# Mutating a minibinder against an OsmC family protein

The target is an OsmC family protein from Priestia, and the sequence used here may cover just one domain of it. Its binding site is mostly helical, with a patch of small and hydrophobic residues beside a polar area rich in arginine and lysine.

Target sequence: METNVKVVWHDGVKGNGSLKAEILDTKIAVPTEFGGSGNGASPKEILIASATACYSSVLTSMIESRDLPVVAMTIDSQGMTSDDEFKIIHHPHIVLSESATEKQIQSANRLFAAADKGCAVGNLLKKADVKIEIQGAISTI

The starting design is a helical minibinder of 93 residues: SEEVKRIAKEKADRAAKILQEQGDEGLMMAVAVVDFVEEAVEEGASEAEARSIVAKLSKYATPKLRKVAEKVLPILLEVVELVEEDNERRHHQ

Structure prediction before any mutation:
Amino acid sequence: METNVKVVWHDGVKGNGSLKAEILDTKIAVPTEFGGSGNGASPKEILIASATACYSSVLTSMIESRDLPVVAMTIDSQGMTSDDEFKIIHHPHIVLSESATEKQIQSANRLFAAADKGCAVGNLLKKADVKIEIQGAISTI
Amino acid sequence: SEEVKRIAKEKADRAAKILQEQGDEGLMMAVAVVDFVEEAVEEGASEAEARSIVAKLSKYATPKLRKVAEKVLPILLEVVELVEEDNERRHHQ
């Protein structure tokens, strides 16, 4: 299966690119710390978004496979760069209905780490020595 | 028991290997299967739960992966049987 991405770029370093794939359609720009306008997505932002999209889709699939009574799910992610390391932290938050049993809460809690293991994009990043950390939380209505 | 836990792990690893050979989609399913077995060993599981997880993981799978998942279901049912027999022995004694 082939995935194609095209960029059409205008107006040099201060300008923008139109980045398009079959579904993905976004504006990109050079970050201001590198002399750009900063008024579009950066490569780092897109990388973190890709990791987050993968993690969230895997977690959603595992939740559904267990019939967990999920009311809402959010994932907040951060990427952090130092001289020797790039790190991504995912903060998944699962809200379960008031009917959730203790077994179901424990099952949901186990899925945070399982989704990380099952995330193909995350696993590619780990091969490149990217650190990925999961800080999950569960609440009930 | 530690022996049942070891046997269940071997079966889970066999199932995971079969699924992982199917690429990224198979990887997600393999991890979900291993997680199911780990939970089943600690807290028990029913035949209905094993059938449900395989069916739900297969729902959006390609025809090829769905057929591979059908081969994995018997392995999960063996795990459920092992765990049920272990629990019955403990309650009988």
């Amino acid at each position: 299966m082939e995935t194609n991405v095209k960029v059409v770029w205008h107006d040099g370093v201060k300008g923008n690119g139109s980045l398009k794939a079959e579904i993905l359609d976004t504006k990109i720009a050079v970050p201001t710390e590198f002399g750009g306008s900063g008024n579009g997505a950066s490569p780092k932002e897109i990388l973190i978004a890709s990791a987050t999209a993968c993690y969230s889709s895997v977690l959603t699939s595992m939740i559904e496979s267990r019939d967990l009574p999920v009311v809402a799910m959010t994932i907040d992610s951060q990427g952090m760069t130092s001289d020797d390391e790039f790190k991504i932290i995912h903060h998944p938050h699962i809200v379960l209905s008031e009917s959730a049993t203790e077994k179901q809460i424990q099952s949901a809690n186990r899925l945070f780490a399982a989704a990380d293991k099952g995330c193909a994009v995350g696993n590619l990043l780990k091969k490149a020595d990217v650190k990925i950390e999961i800080q999950g939380a569960i609440s009930t209505i | 028991s530690e022996e049942v836990k070891r046997i269940a792990k071997e079966k889970a690893d066999r199932a995971a290997k079969i699924l992982q050979e199917q690429g990224d989609e198979g990887l997600m399913m393999a991890v979900a299967v291993v997680d199911f077995v780990e939970e089943a060993v600690e807290e028990g599981a029913s035949e209905a739960e094993a059938r449900s997880i395989v069916a739900k993981l297969s729902k959006y799978a390609t025809p090829k992966l769905r057929k591979v998942a059908e081969k994995v279901l018997p392995i999960l049912l063996e795990v459920v049987e092992l765990v049920e027999e272990d629990n019955e022995r403990r309650h009988h004694q």

At the start, the binder's second helix lays Leu27, Met28 and Val31 across the target patch around Val58, Met62, Ala114 and Gly118. Further along that helix, Asp35, Glu38 and Glu39 form salt bridges in the area of target Arg66 and Arg110. The binder's third helix runs past target Ser65 and Asp67.

Every structure and every effect on binding here is computed rather than measured. Each round mutates the best design so far, called the reference, and is compared with it.

1. Carrying E43L, the binder is predicted to bind better than the starting design. Glu43, in the binder's second helix, only grazes target Lys103 and Gln106, whereas leucine rests against Gln106. Binder Gly44 also gains a backbone hydrogen bond to target Lys103, and binder Asp35 settles against target Arg110. A nonpolar side chain may suit the carbon stem of the glutamine better than a loosely placed charge does. E43L is carried forward.

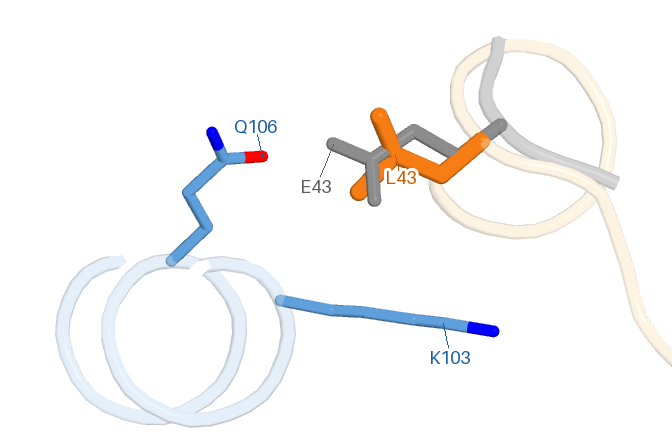
E43L beside target Lys103 and Gln106, with the old side chain in gray, the new one in orange and target residues in blue. Each close-up shows one of several predicted models, with close polar atoms joined by dashes; only those that persist from model to model count as bonds in the text.

2. The predicted consequence of I53M is stronger binding. Ile53, in the binder's third helix, lies against target Ser65 and Arg66, while methionine only brushes them. Binder Met28 and Ala32 also lose their contact with target Met62. The contacts do not explain the gain, but I53M joins the reference.

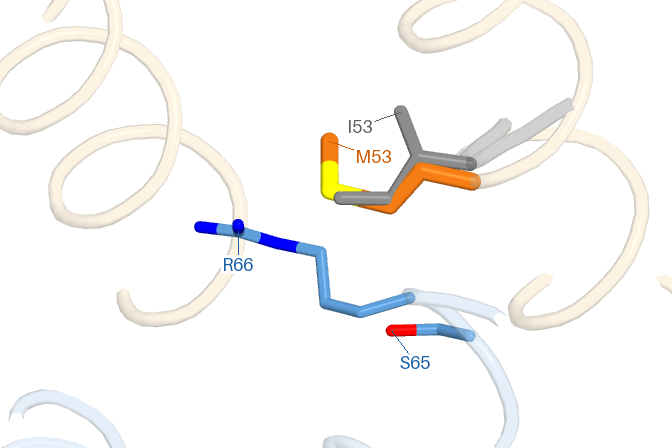
I53M with target Ser65 and Arg66.

3. Owing to V31I+L43N+L57F, the modelled complex weakens greatly, and the binder can no longer be placed reliably. In the reference, binder Val31 nestles among target Met62, Ala114, Lys117 and Gly118, while binder Leu43 and Leu57 meet target Gln106 and Ser65, respectively. Larger side chains at 31 and 57 could crowd the interface, and asparagine at 43 gives up nonpolar surface. No single mutation can be blamed, and all are dropped.

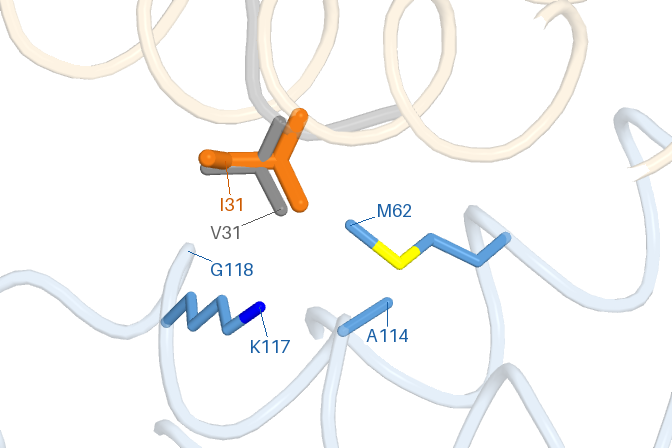
V31I among target Met62, Ala114, Lys117 and Gly118.

4. According to the prediction, D35N makes the binder no better or worse at holding the target. The neutral amide keeps contact with target Ala114 but gives up the aspartate's salt bridges to target Arg66 and Arg110, while binder Met53 comes to rest on Arg66. Those bridges seem dispensable, perhaps because nearby binder glutamates also pair with the arginines. The reference keeps Asp35.

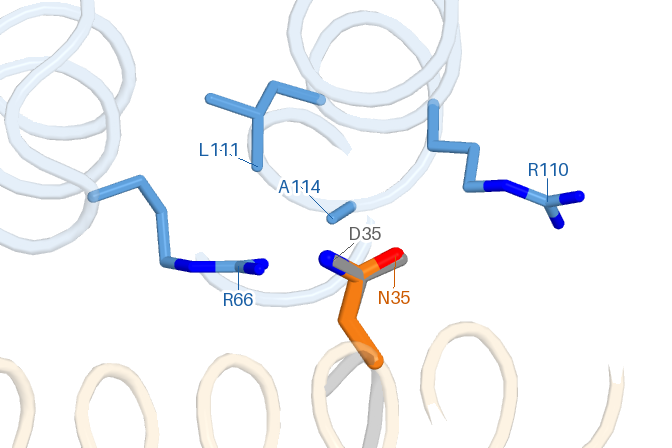
D35N with target Arg66, Arg110, Leu111 and Ala114.

5. By the model's reckoning, the V68A variant is about as good a binder as the reference. Position 68 sits in the binder's fourth helix, where neither valine nor alanine has lasting contact with the target. Binder Ala32 regains contact with target Met62, to no evident benefit, and the mutation is not kept.

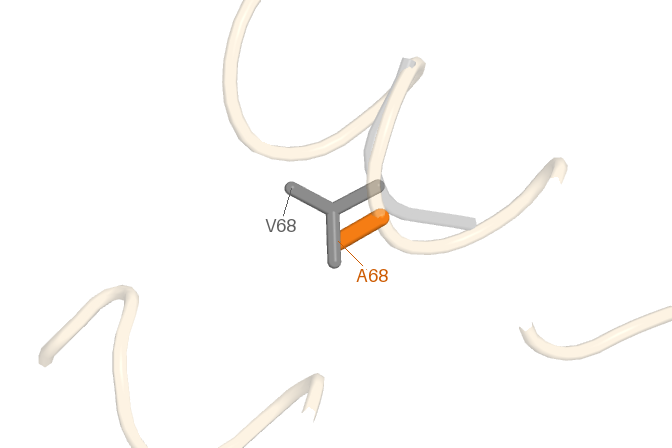
V68A, with no target residue near enough to draw.

6. Carrying E42D, the binder is expected to bind much like the reference. Glu42, in its second helix, has no stable partner on the target, but the shorter aspartate lies against target Arg110 and forms a salt bridge. Binder Asp35 and Glu38 lose their own bridges to that arginine, so it appears simply to trade partners. The reference is unchanged.

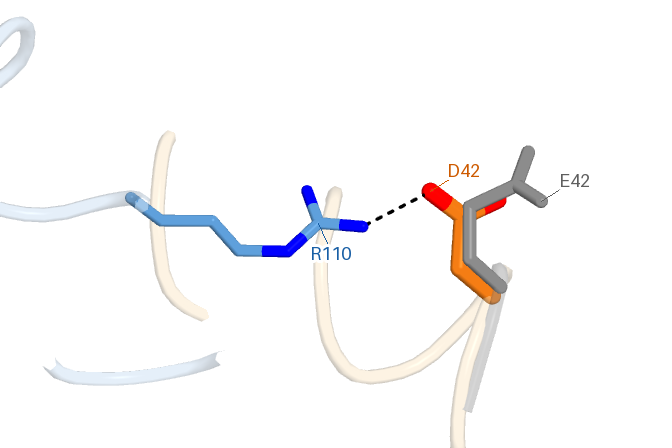
E42D next to target Arg110.

7. For M28H, the computed consequence is weaker binding. Binder Met28 lies against target Val58 and Ser61, and histidine instead meets Val58 and Met62. Contact survives, but a rigid, polar ring probably fits this largely hydrophobic patch less well than a flexible methionine. Met28 stays.

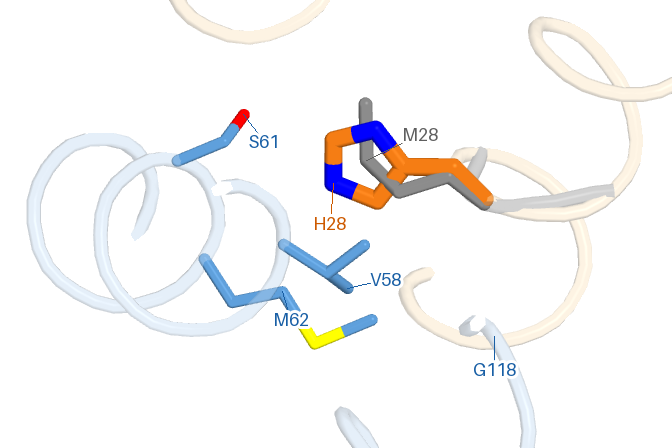
M28H with target Val58, Ser61, Met62 and Gly118.

8. Owing to L27K+D35N+E42D, the predicted complex strengthens. Binder Lys27 gives up the leucine's contact with target Gly118, while binder Met28 now reaches both Gly118 and Met62. Binder Asn35 keeps only target Ala114, and binder Met53 leans on target Arg66. Binder Asp42 takes over the pairing with target Arg110 from Asp35 and Glu38. D35N and E42D are each neutral alone, so the gain may come from L27K, perhaps by making room for Met28, or from the combination. All three are carried forward.

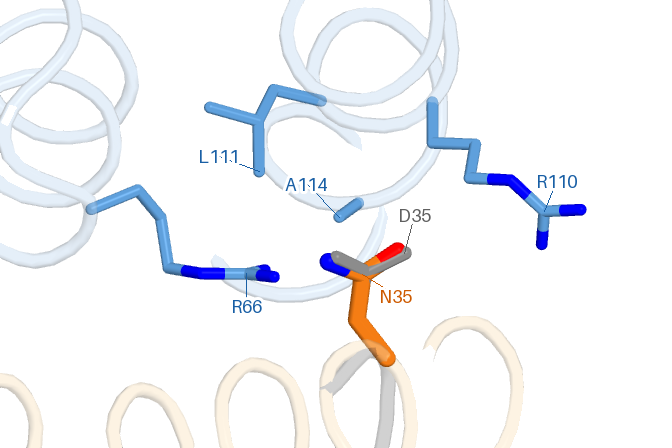
D35N shown with target Arg66, Arg110, Leu111 and Ala114.

9. According to the prediction, F36M+E39A+S52Y makes the binder far worse at holding the target, with no dependable bound arrangement. In the reference, binder Phe36 lies against target Arg66, and binder Ser52 hydrogen bonds to target Asp67. Binder Glu39 forms a salt bridge with target Arg66, hydrogen bonds to target Ser107 and touches target Arg110. Alanine cannot supply those polar interactions, a plausible cause, though the lost ring at 36 or the bulky tyrosine at 52 could matter too. The set is discarded.

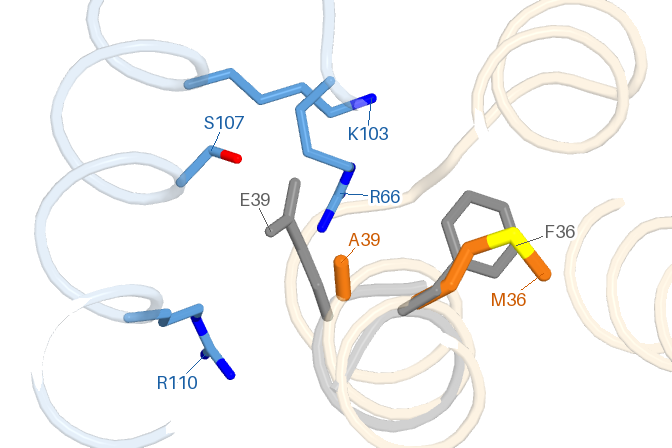
E39A and F36M laid onto the reference pose, with target Arg66, Lys103, Ser107 and Arg110.

10. By the model's reckoning, the L57K variant is a much weaker binder than the reference, and its position on the target becomes uncertain. Leu57, in the binder's third helix, sits against target Ser65. Lysine probably brings a charge into a sheltered spot, which could upset the interface or the packing of the binder's own helices. Leu57 is retained.

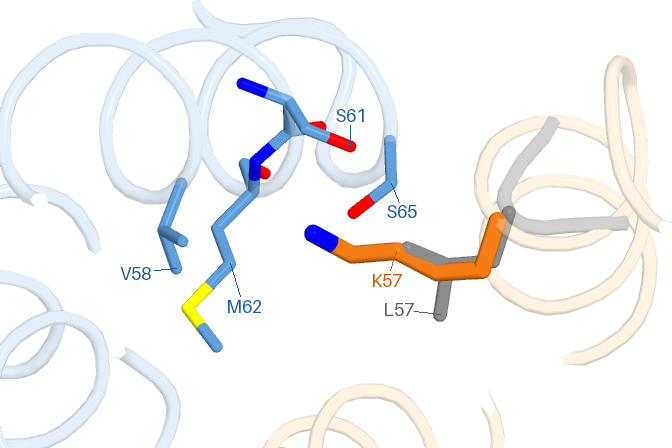
L57K laid onto the reference pose, with target Val58, Ser61, Met62 and Ser65.

11. Carrying M28A, the binder is predicted to bind worse than the reference. Its Met28 spans target Val58, Met62 and Gly118, while alanine loses Val58 and hardly reaches the others. Together with the histidine result, this suggests that the position needs both length and nonpolar character. The mutation is dropped.

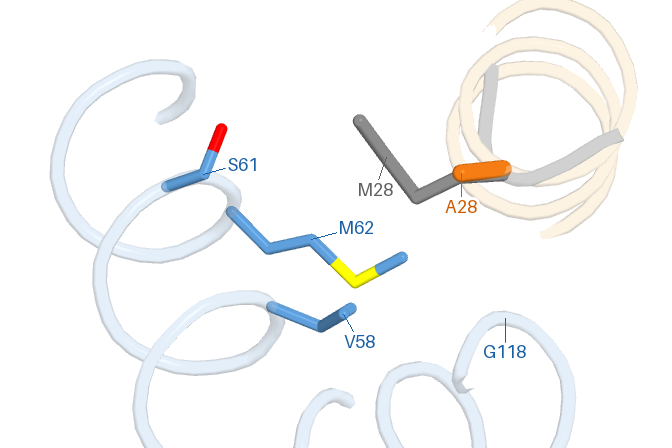
M28A with target Val58, Ser61, Met62 and Gly118.

12. The modelled consequence of A55S is preserved binding. Although position 55 is in the binder's third helix, neither alanine nor serine makes sustained contact with the target, so the added hydroxyl seems to have nothing there to engage. The reference keeps Ala55.

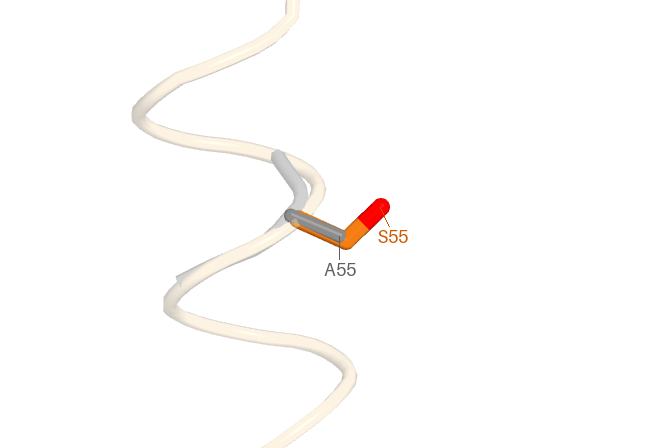
A55S, with no target residue close enough to show.

13. With V68A, now tried on the updated reference, the predicted complex holds about as well as before. Binder position 68 again stays clear of the target with either side chain, and trimming it appears harmless. Val68 remains.

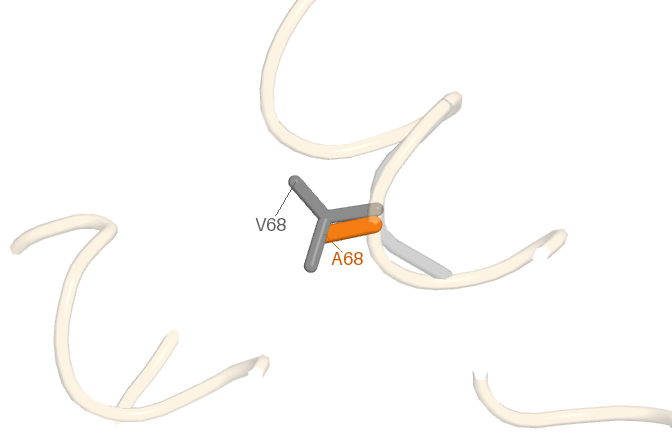
V68A in close-up, with no target residue in drawing range.

14. According to the prediction, N35F+E38M+S52A makes the binder much worse at holding the target. Binder Phe35 reaches beyond target Ala114 to Ala113 and Lys117, and binder Met38, like the glutamate before it, only skims target Arg110. Binder Ala52 loses the serine's hydrogen bond to target Asp67, and binder Met53 slips off target Arg66. The ring may wedge the helices apart, or the hydrogen bond may be important, but this round cannot separate the causes. None of the mutations is kept.

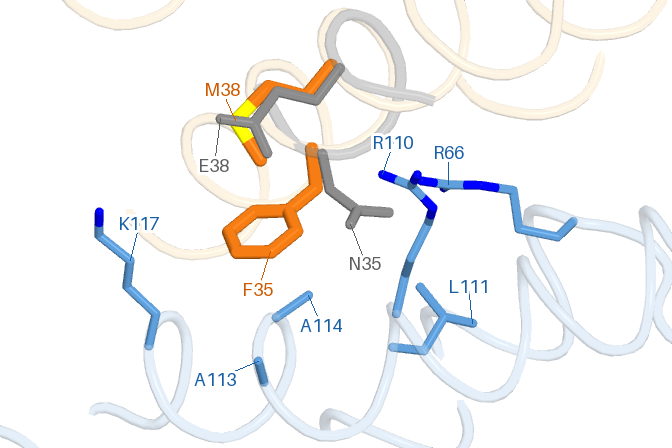
N35F and E38M with target Arg66, Arg110, Leu111, Ala113, Ala114 and Lys117.

15. By the model's reckoning, the M28Q+E39M+L43H variant is a far weaker binder than the reference, and no trustworthy complex emerges. Polar side chains replace binder Met28, on the hydrophobic patch, and binder Leu43, by target Gln106. Methionine at 39 removes the charge that pairs with target Arg66. Each change plausibly mismatches its surroundings, though their shares of the loss are unknown. The reference stands.

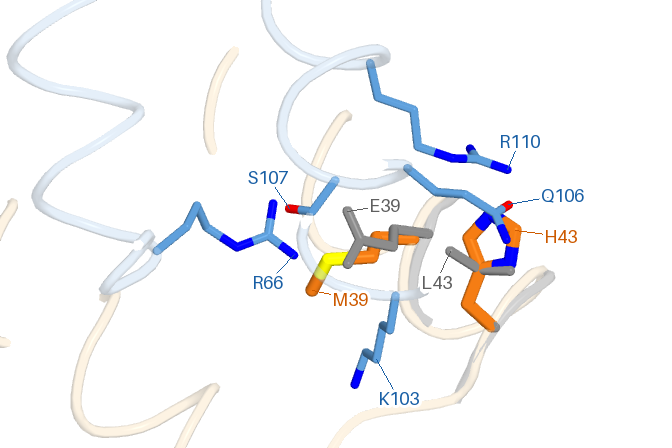
E39M and L43H laid onto the reference pose, with target Arg66, Lys103, Gln106, Ser107 and Arg110.

16. Carrying A16T, the binder is expected to bind about like the reference. Position 16 is in its first helix, and neither residue consistently touches the target, which probably explains the indifference. The mutation is not adopted.

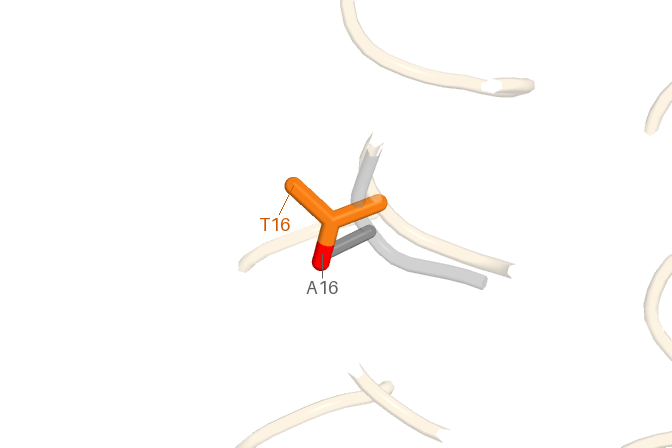
A16T, with no target residue near enough to appear.

The best design overall comes from round 8 and carries L27K+D35N+E42D+E43L+I53M. It is predicted to bind far better than the starting design, and its interface is modelled with confidence.

Final sequence: SEEVKRIAKEKADRAAKILQEQGDEGKMMAVAVVNFVEEAVDLGASEAEARSMVAKLSKYATPKLRKVAEKVLPILLEVVELVEEDNERRHHQ

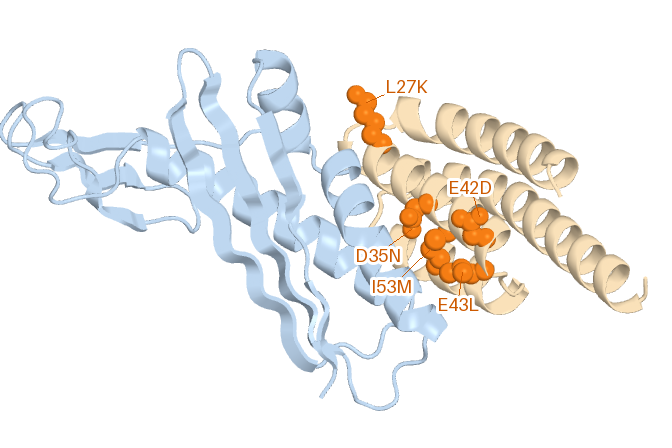
The whole final complex, with the target in pale blue, the binder in pale orange and the side chains that differ from the start as orange spheres.

The predictions favor a binder that covers the target's Val58, Met62, Ala114 and Gly118 with nonpolar side chains. That means a long, flexible methionine at binder position 28, supported by Val31, with Leu57 against nearby target Ser65. Single mutations also favor leucine at binder position 43, against target Gln106, and methionine at 53, beside target Arg66.

On the polar side, the favored design pairs binder Glu39 with target Arg66 and Ser107, binder Asp42 with target Arg110, and binder Glu49 with target Lys103. Binder Ser52 and Lys56 engage target Asp67, and binder Phe36 flanks target Arg66. Support for these is less direct, since they rest mostly on modelled contacts and combined mutations. Not every salt bridge is needed: a small, neutral asparagine serves at binder position 35.

The predictions argue against lysine at binder position 57 and against histidine or alanine at 28. More tentatively, they discourage removing the acid at 39, replacing the serine at 52, or adding bulk at 31, 35 or 57. Modest changes away from the interface, at binder positions 16, 55 and 68, bring no predicted benefit.